# A nanobody against a bacterial helical backbone metal receptor

The surface that this nanobody covers on its target, a bacterial helical backbone metal receptor, consists mostly of loops beside a short stretch of helix. Aromatic and aliphatic side chains offer nonpolar packing, while an arginine and several acidic residues offer charged partners. All structures and binding effects described here are predicted by computation rather than measured.

Target sequence: KENLITPNPKLRACYLIWKDPYMTVGADTFIHDMLSHCGFENVFGNQLRYPVITVDDIRKANPSHLFLSSEPYPFSEKHIEALQKEFPITNIQFV

Starting nanobody: EVQLLESGGGLVQPGGSLRLSCAASGRTENIISMAWFRQAPGKERELVSEILGASIFYYADSVKGRFTISRDNSKNTLYLQMNSLKPEDTAVYYCNAVRVYHSTSFEYWGQGTLVTVSS

Backbone model:
Amino acid sequence: KENLITPNPKLRACYLIWKDPYMTVGADTFIHDMLSHCGFENVFGNQLRYPVITVDDIRKANPSHLFLSSEPYPFSEKHIEALQKEFPITNIQFV
Amino acid sequence: EVQLLESGGGLVQPGGSLRLSCAASGRTENIISMAWFRQAPGKERELVSEILGASIFYYADSVKGRFTISRDNSKNTLYLQMNSLKPEDTAVYYCNAVRVYHSTSFEYWGQGTLVTVSS
Repeated sequence: KENLITPNPKLRACYLIWKDPYMTVGADTFIHDMLSHCGFENVFGNQLRYPVITVDDIRKANPSHLFLSSEPYPFSEKHIEALQKEFPITNIQFV
Repeated sequence: EVQLLESGGGLVQPGGSLRLSCAASGRTENIISMAWFRQAPGKERELVSEILGASIFYYADSVKGRFTISRDNSKNTLYLQMNSLKPEDTAVYYCNAVRVYHSTSFEYWGQGTLVTVSS
């Protein structure tokens, strides 16, 4: 019988790099590695490259943090405002 | 449809240099990412370097300071300048591109170019 080592819980994050459609980051991206290094679990880390996702996919994954890049899609403050309406308790930030 | 054609691989001694090219042809509008991956014998494919958008550049720790990725948009060509090569860099190097068009994403891979670093 092996002893289990329970790691500290990580904050759960979704990182968006595109809109129309929303696209996120999979396990084989540098952003996924960066999230892990910063102590976040990538809620879409079971996928590869830059998968297309919907608002409903994000809601089902239920991240505590939603990160928006400035490129390749030029996310701006109006996009934060729109997403905050969809995700009222989520911490939404530019990176 | 996008086609990616890698070139520039070969045999080189440790400490040497090579420059890889990846020419993209076909419907190359709206490419949002271009990257180099590599796969060494018996190992999983790994990300080496990437340009995301216009100005986000990434390098794996194992190649930082030795490899430089660049892109010539007028020729739709991605480059990887590889300096101070080590035997551990031996692998097939693959070009990858991601394109978005009409709310659909597309992923493309080249057939690869072999780099061998050996005495």

Numbering runs sequentially along each chain and follows no antibody scheme. At the outset, the binder's CDR2 lies against target F30, E71 and P72, while its CDR1 and CDR3 meet target W18 and M23. Binder E50 engages target R49 and Y50. Each round changes the binder and is compared with the reference, the best design up to that point. Changes carry forward only when the variant becomes the reference.

## CDR2 and its neighbours

Round 1 combines L52F and Y58I. Both original residues rest on target F30, and the leucine also reaches target P72. Predicted binding is greatly reduced. The new phenylalanine meets target I17, Y50 and P72, and the isoleucine stays on target F30, but binder I56 loses that ring. The altered shapes may disturb how CDR2 fits against the helix.

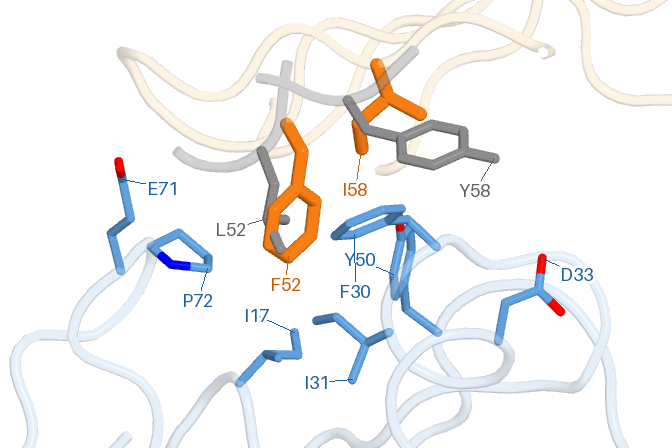
L52F and Y58I near target F30, Y50 and P72, with old side chains gray, new ones orange and target residues blue. These views use one predicted model apiece and draw its polar contacts as dashes; only those that persist from model to model count as bonds in the text.

Round 2 makes E50K, Y58W and N96T. Binder E50 forms a salt bridge with target R49 and a hydrogen bond with target Y50. Binder Y58 touches target F30, and binder N96 hydrogen-bonds to target R49. The modelled interaction gets much weaker, and the variant cannot be placed reliably. A lysine facing the target arginine would plausibly repel it, though the other changes may contribute.

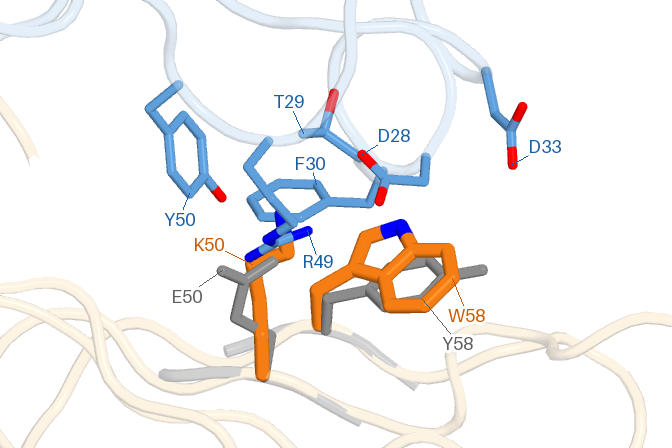
E50K and Y58W, laid onto the reference pose, near target F30, R49 and Y50.

In round 3, I32Y replaces a side chain lying against target W18, M23 and P72, and G53E replaces a glycine that grazes target E71 and P72. The result is a predicted loss. The tyrosine contacts target I17, Y50 and P72, and binder A54 and S55 lose their backbone hydrogen bonds to target E71. The new glutamate sits near that same acid, so repulsion is a likely factor.

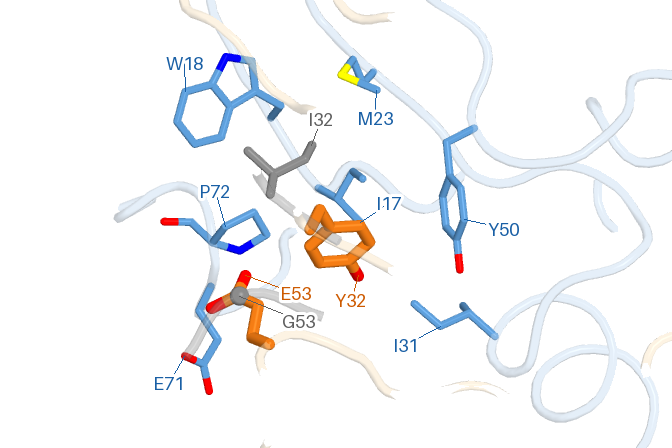
I32Y and G53E with target W18, M23, Y50, E71 and P72.

Round 4 brings together I32T, L52F and S55A. Binder I32 and L52 share contact with target P72, while binder S55 hydrogen-bonds to target E71 through both backbone and side chain. A large predicted loss follows, with no dependable pose. Lost nonpolar surface, added bulk and a missing hydroxyl could each play a part.

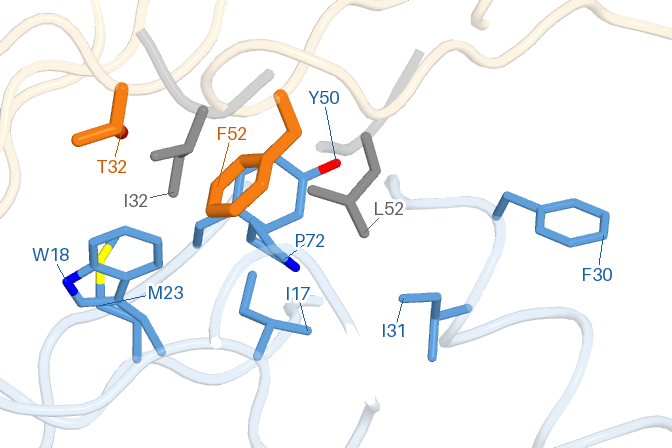
L52F and I32T beside target W18, M23, F30 and P72.

## CDR1 away from the contact surface

Round 5 introduces E29S and N30G, at positions that make no lasting contact with the target. Predicted binding is improved, and this variant becomes the reference. The new residues make no steady contact either, and binder E107 loses its salt bridge to target R49. The contacts do not explain the gain, although altered loop flexibility or the removal of a negative charge might.

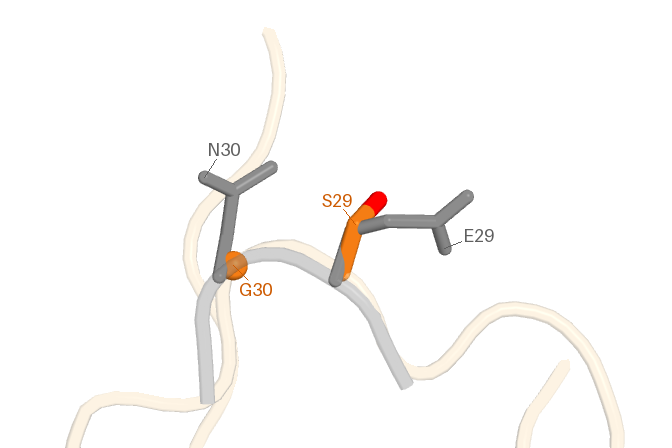
E29S and N30G, with no target residue near enough to be drawn.

## CDR3 and the tip of CDR2

Round 6 pairs S55T with V98I. The serine hydrogen-bonds to target E71, and the valine leans on target Y50. The modelled interaction gets weaker. Threonine preserves the bonds and adds packing against target E71, isoleucine still meets target Y50, and binder L47 leaves target T29. Such similar contacts give no clear reason for the loss.

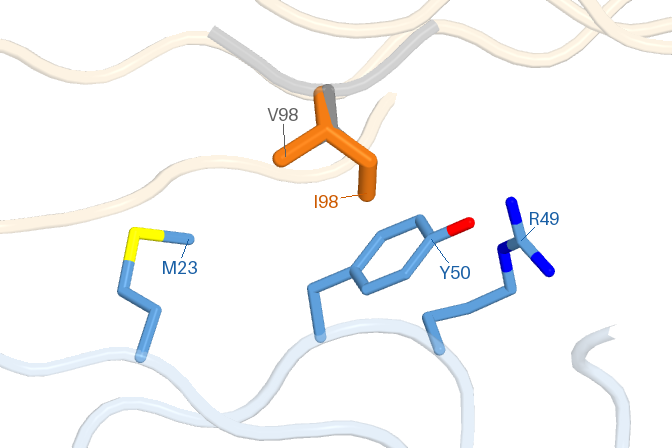
V98I among target M23, R49 and Y50.

Round 7 tests G53S, at the glycine skirting target E71 and P72, with V100D, at a valine seated on target W18 and M23. Predicted binding falls sharply. The serine presses on target P72, and the backbone bonds from binder A54 and S55 to target E71 disappear. The aspartate retains target W18 but not M23. A crowded CDR2 turn and a charge on a nonpolar patch are both plausible causes.

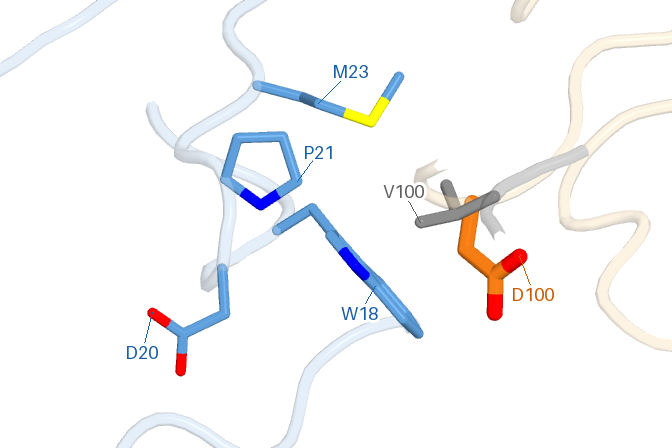
V100D beside target W18, D20, P21 and M23.

In round 8, V98I returns alongside T104G. The valine contacts target Y50, while the threonine only brushes target P21. Predicted binding is essentially unchanged, so the reference stays. Both new residues keep those contacts, with some packing rearranged elsewhere. Isoleucine seems tolerated here, which points to S55T as the likelier liability in round 6.

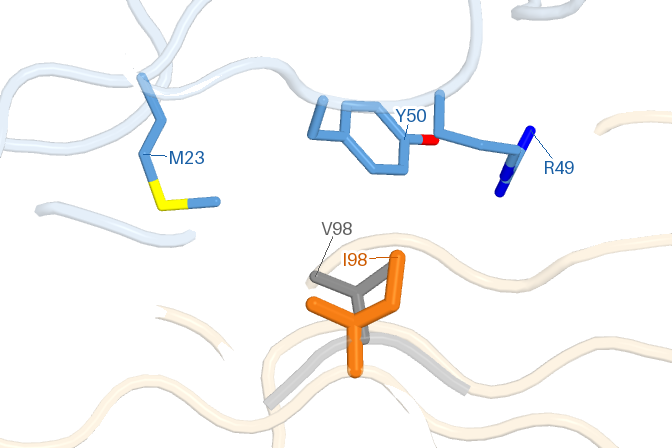
V98I with target M23, R49 and Y50.

Round 9 joins V98I to S105R, replacing the valine on target Y50 and a serine on target M23. There is a predicted gain, and both changes enter the reference. The arginine keeps target M23, reaches target V52 and hydrogen-bonds to the backbone of target Y50. The isoleucine now lies against target R49, which also gains a hydrogen bond from binder S33. Since V98I brings no gain in its other pairings, the arginine's reach may be responsible, but it is not tested alone.

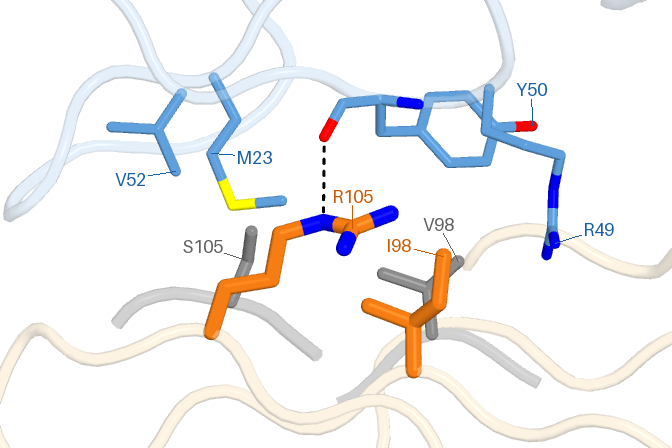
S105R and V98I near target M23, R49, Y50 and V52.

Round 10 makes A54M, I56K and N96A. The alanine's backbone bonds to target E71, the isoleucine touches target F30 and E71, and the asparagine bonds to target R49. Predicted binding is reduced. Methionine and lysine keep their predecessors' contacts, but the binder shifts, and target R49 loses its links to binder positions 33, 37 and 96. Looser support around that arginine may account for the result.

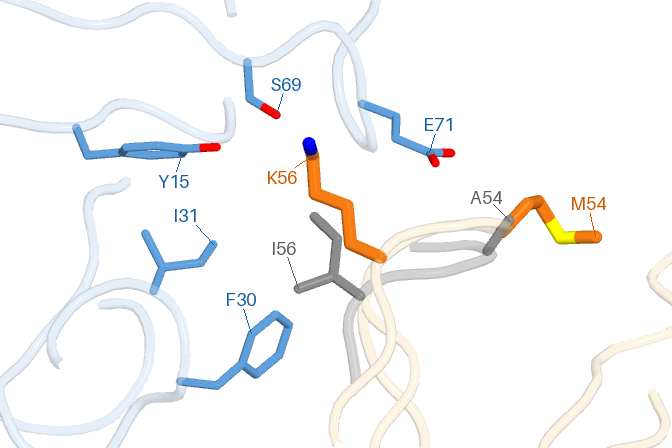
I56K and A54M next to target F30, I31 and E71.

## The central contacts and the helical edge

Round 11 combines E50F and G53A. The glutamate holds target R49 and Y50, and the glycine lightly touches target E71 and P72. The predicted loss is large, and the binder's placement becomes uncertain. Phenylalanine can supply neither the salt bridge nor the side-chain hydrogen bond, and even a methyl group may crowd position 53.

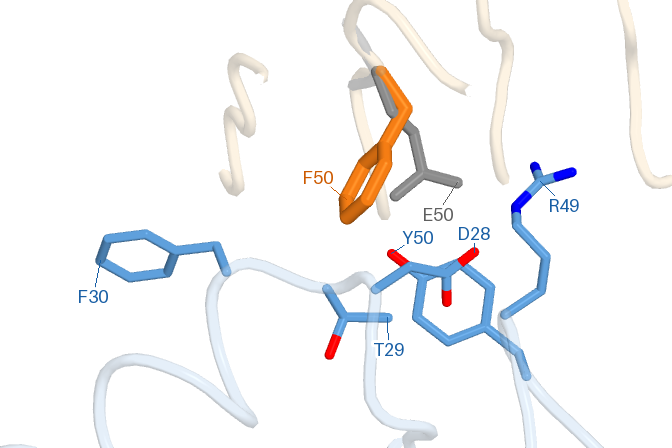
E50F, superimposed on the reference pose, near target F30, R49 and Y50.

Round 12 consists of F57L, V100F and R105L. The phenylalanine skims target F30, the valine covers target W18 and M23, and the arginine spans target M23, V52 and the Y50 backbone. The modelled interaction gets far weaker, and no reliable pose emerges. An aromatic ring may be too large for the valine's site, though its effect cannot be separated from the others.

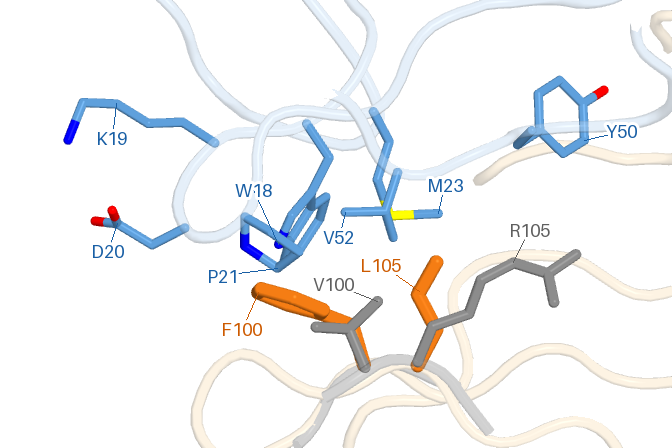
R105L and V100F, laid onto the reference pose, with target W18, M23, Y50 and V52.

In round 13, A35N enlarges a residue at the fringe of target R49, and Y58F removes the hydroxyl from a ring lying on target D28, T29 and F30. Predicted binding is strongly reduced. The new residues keep the same contacts, but binder S33 and I98 lose theirs with target R49. The asparagine may unsettle the arginine's surroundings, or the hydroxyl may matter in a way the contacts do not show.

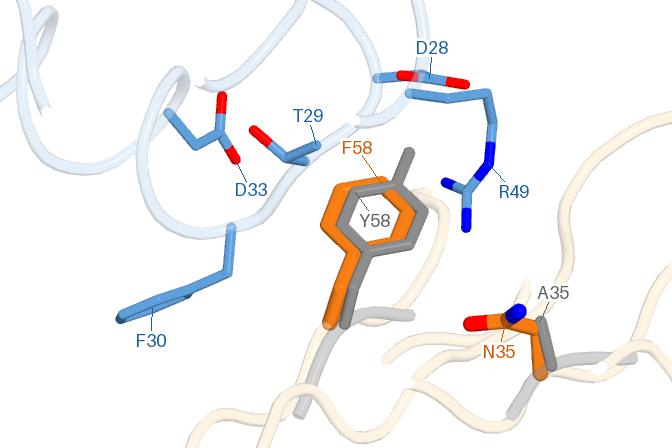
Y58F and A35N near target D28, T29, F30 and R49.

Round 14 applies I32L, L52M and G53Q around target P72. The isoleucine also meets target W18 and M23, the leucine now meets target I17 and Y50, and the glycine lies just within reach of target E71. A large predicted loss results, without a trustworthy pose. The first two changes preserve nonpolar character, so exact shape, or lack of room for glutamine, is the likely issue.

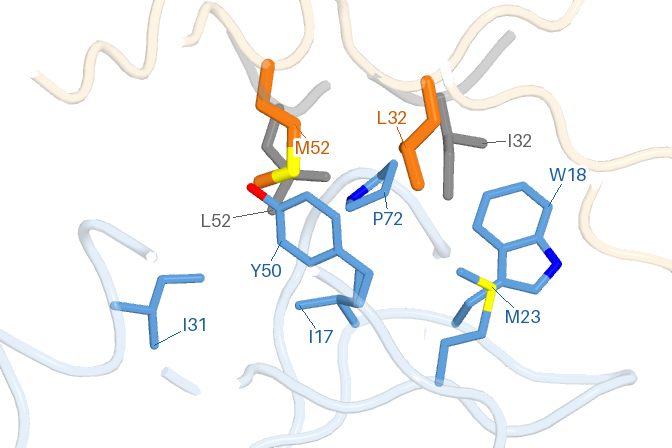
L52M and I32L among target I17, W18, M23, Y50 and P72.

Round 15 makes F57I, Y58K and R105A. The phenylalanine has only marginal contact with target F30, the tyrosine covers target D28, T29 and F30, and the arginine touches target M23, V52 and the Y50 backbone. The modelled interaction gets stronger, and all three changes pass into the reference. The lysine keeps target T29 and F30 and adds a salt bridge to target D33 on the helix. The alanine retains only target M23, and binder S33, N96 and I98 let go of target R49. The new charge pair may outweigh these losses, although no variant isolates it.

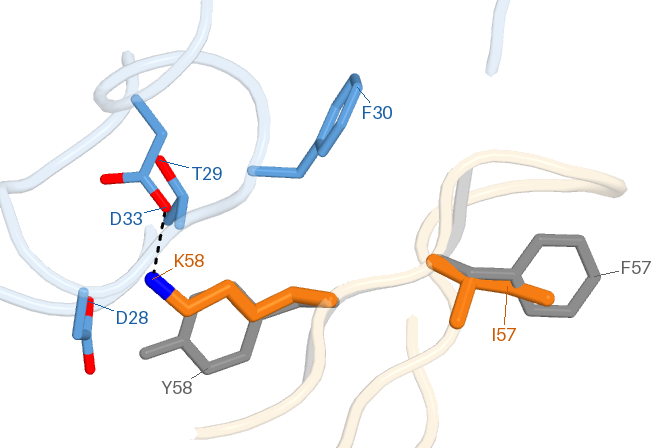
Y58K and F57I beside target D28, T29, F30 and D33.

Round 16 pairs E50H with L52F. The glutamate bonds to target R49 and Y50, and the leucine nestles among target I17, Y50 and P72. Predicted binding drops steeply, leaving the pose unresolved. Histidine lacks the negative charge that complements arginine, and phenylalanine may again be too bulky at position 52.

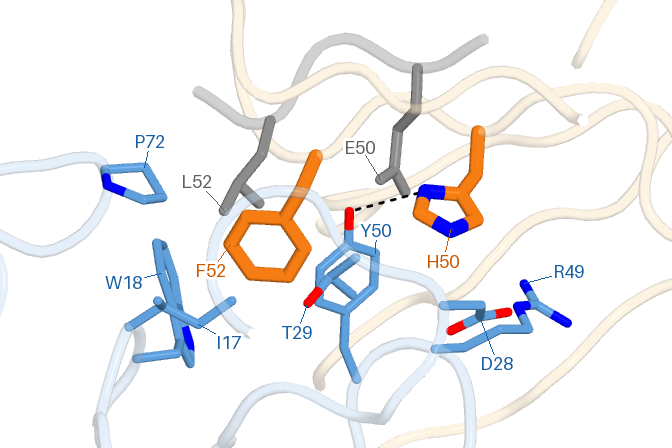
L52F and E50H with target I17, R49, Y50 and P72.

Round 17 tests E50Y and V100T, at the partner of target R49 and Y50 and the valine on target W18 and M23. The outcome is a large predicted loss, with no well-defined placement. Tyrosine can form a hydrogen bond but is unlikely to replace the salt bridge. Threonine keeps valine's shape, yet its hydroxyl may suit the nonpolar patch poorly.

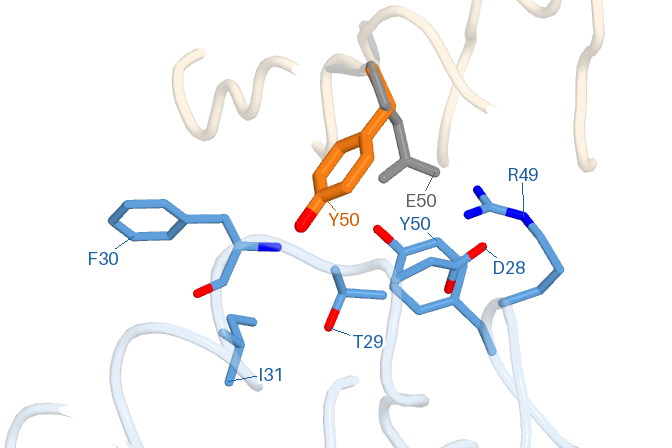
E50Y, overlaid on the reference pose, near target F30, R49 and Y50.

Round 18 combines I32K, E50M and I98W. Binder I32 sits on target W18, M23 and P72, binder E50 bonds to target R49 and Y50, and binder I98 now rests on target Y50. The modelled interaction is much weaker, and its geometry is uncertain. A charge among nonpolar residues, a lost salt bridge and a bulky indole are all possible reasons.

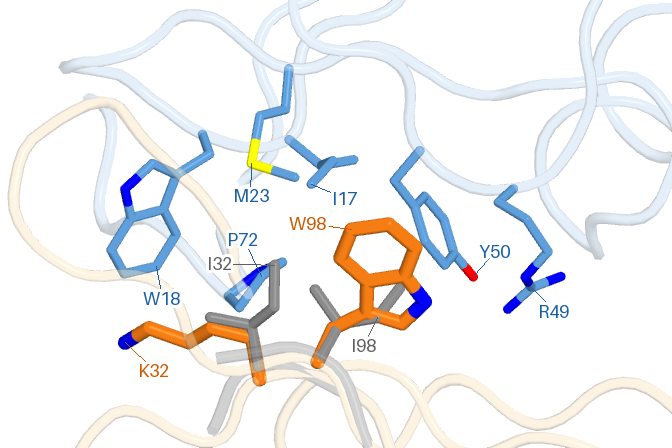
I32K and I98W, laid onto the reference pose, near target W18, M23, Y50 and P72.

## The interface as a whole

The best design overall is the reference from round 15, carrying E29S, N30G, F57I, Y58K, V98I and S105A relative to the start. Its predicted binding is greatly improved over the starting nanobody's, and its interface is modelled with confidence.

Final nanobody: EVQLLESGGGLVQPGGSLRLSCAASGRTSGIISMAWFRQAPGKERELVSEILGASIIKYADSVKGRFTISRDNSKNTLYLQMNSLKPEDTAVYYCNAIRVYHSTAFEYWGQGTLVTVSS

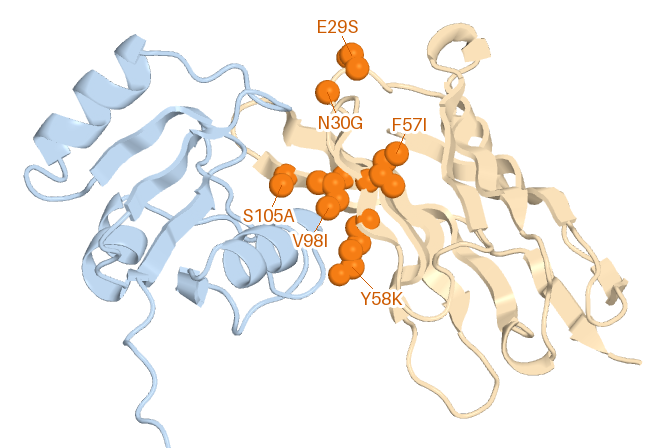
The final complex, with the target pale blue, the binder pale orange and side chains that differ from the start as orange spheres.

The predictions favor a glutamate at binder position 50, paired with target R49 and Y50 and flanked by moderately sized aliphatic residues. Binder I32 and V100 cover target W18 and M23, binder L52 fits among target I17, Y50 and P72, and binder I56 meets target F30 and I31. From the framework, F37 and L47 pack against target R49 and D28, respectively. At the CDR2 tip, glycine 53 and serine 55 are favored, with hydrogen bonds running from binder positions 54 and 55 to target E71.

There is more freedom at the margins. Predicted gains accompany a lysine at binder position 58 that reaches target D33, and small residues at binder positions 29 and 30. Binder position 98 accepts valine or isoleucine, and both arginine and alanine at 105 appear in variants with improved predicted binding.

The predictions disfavor replacing binder E50, adding a side chain at 53, placing an aromatic ring at 52, or altering the shape or polarity of 32 and 100. Each of these is tested only alongside other changes, so the advice rests on recurring patterns rather than isolated effects.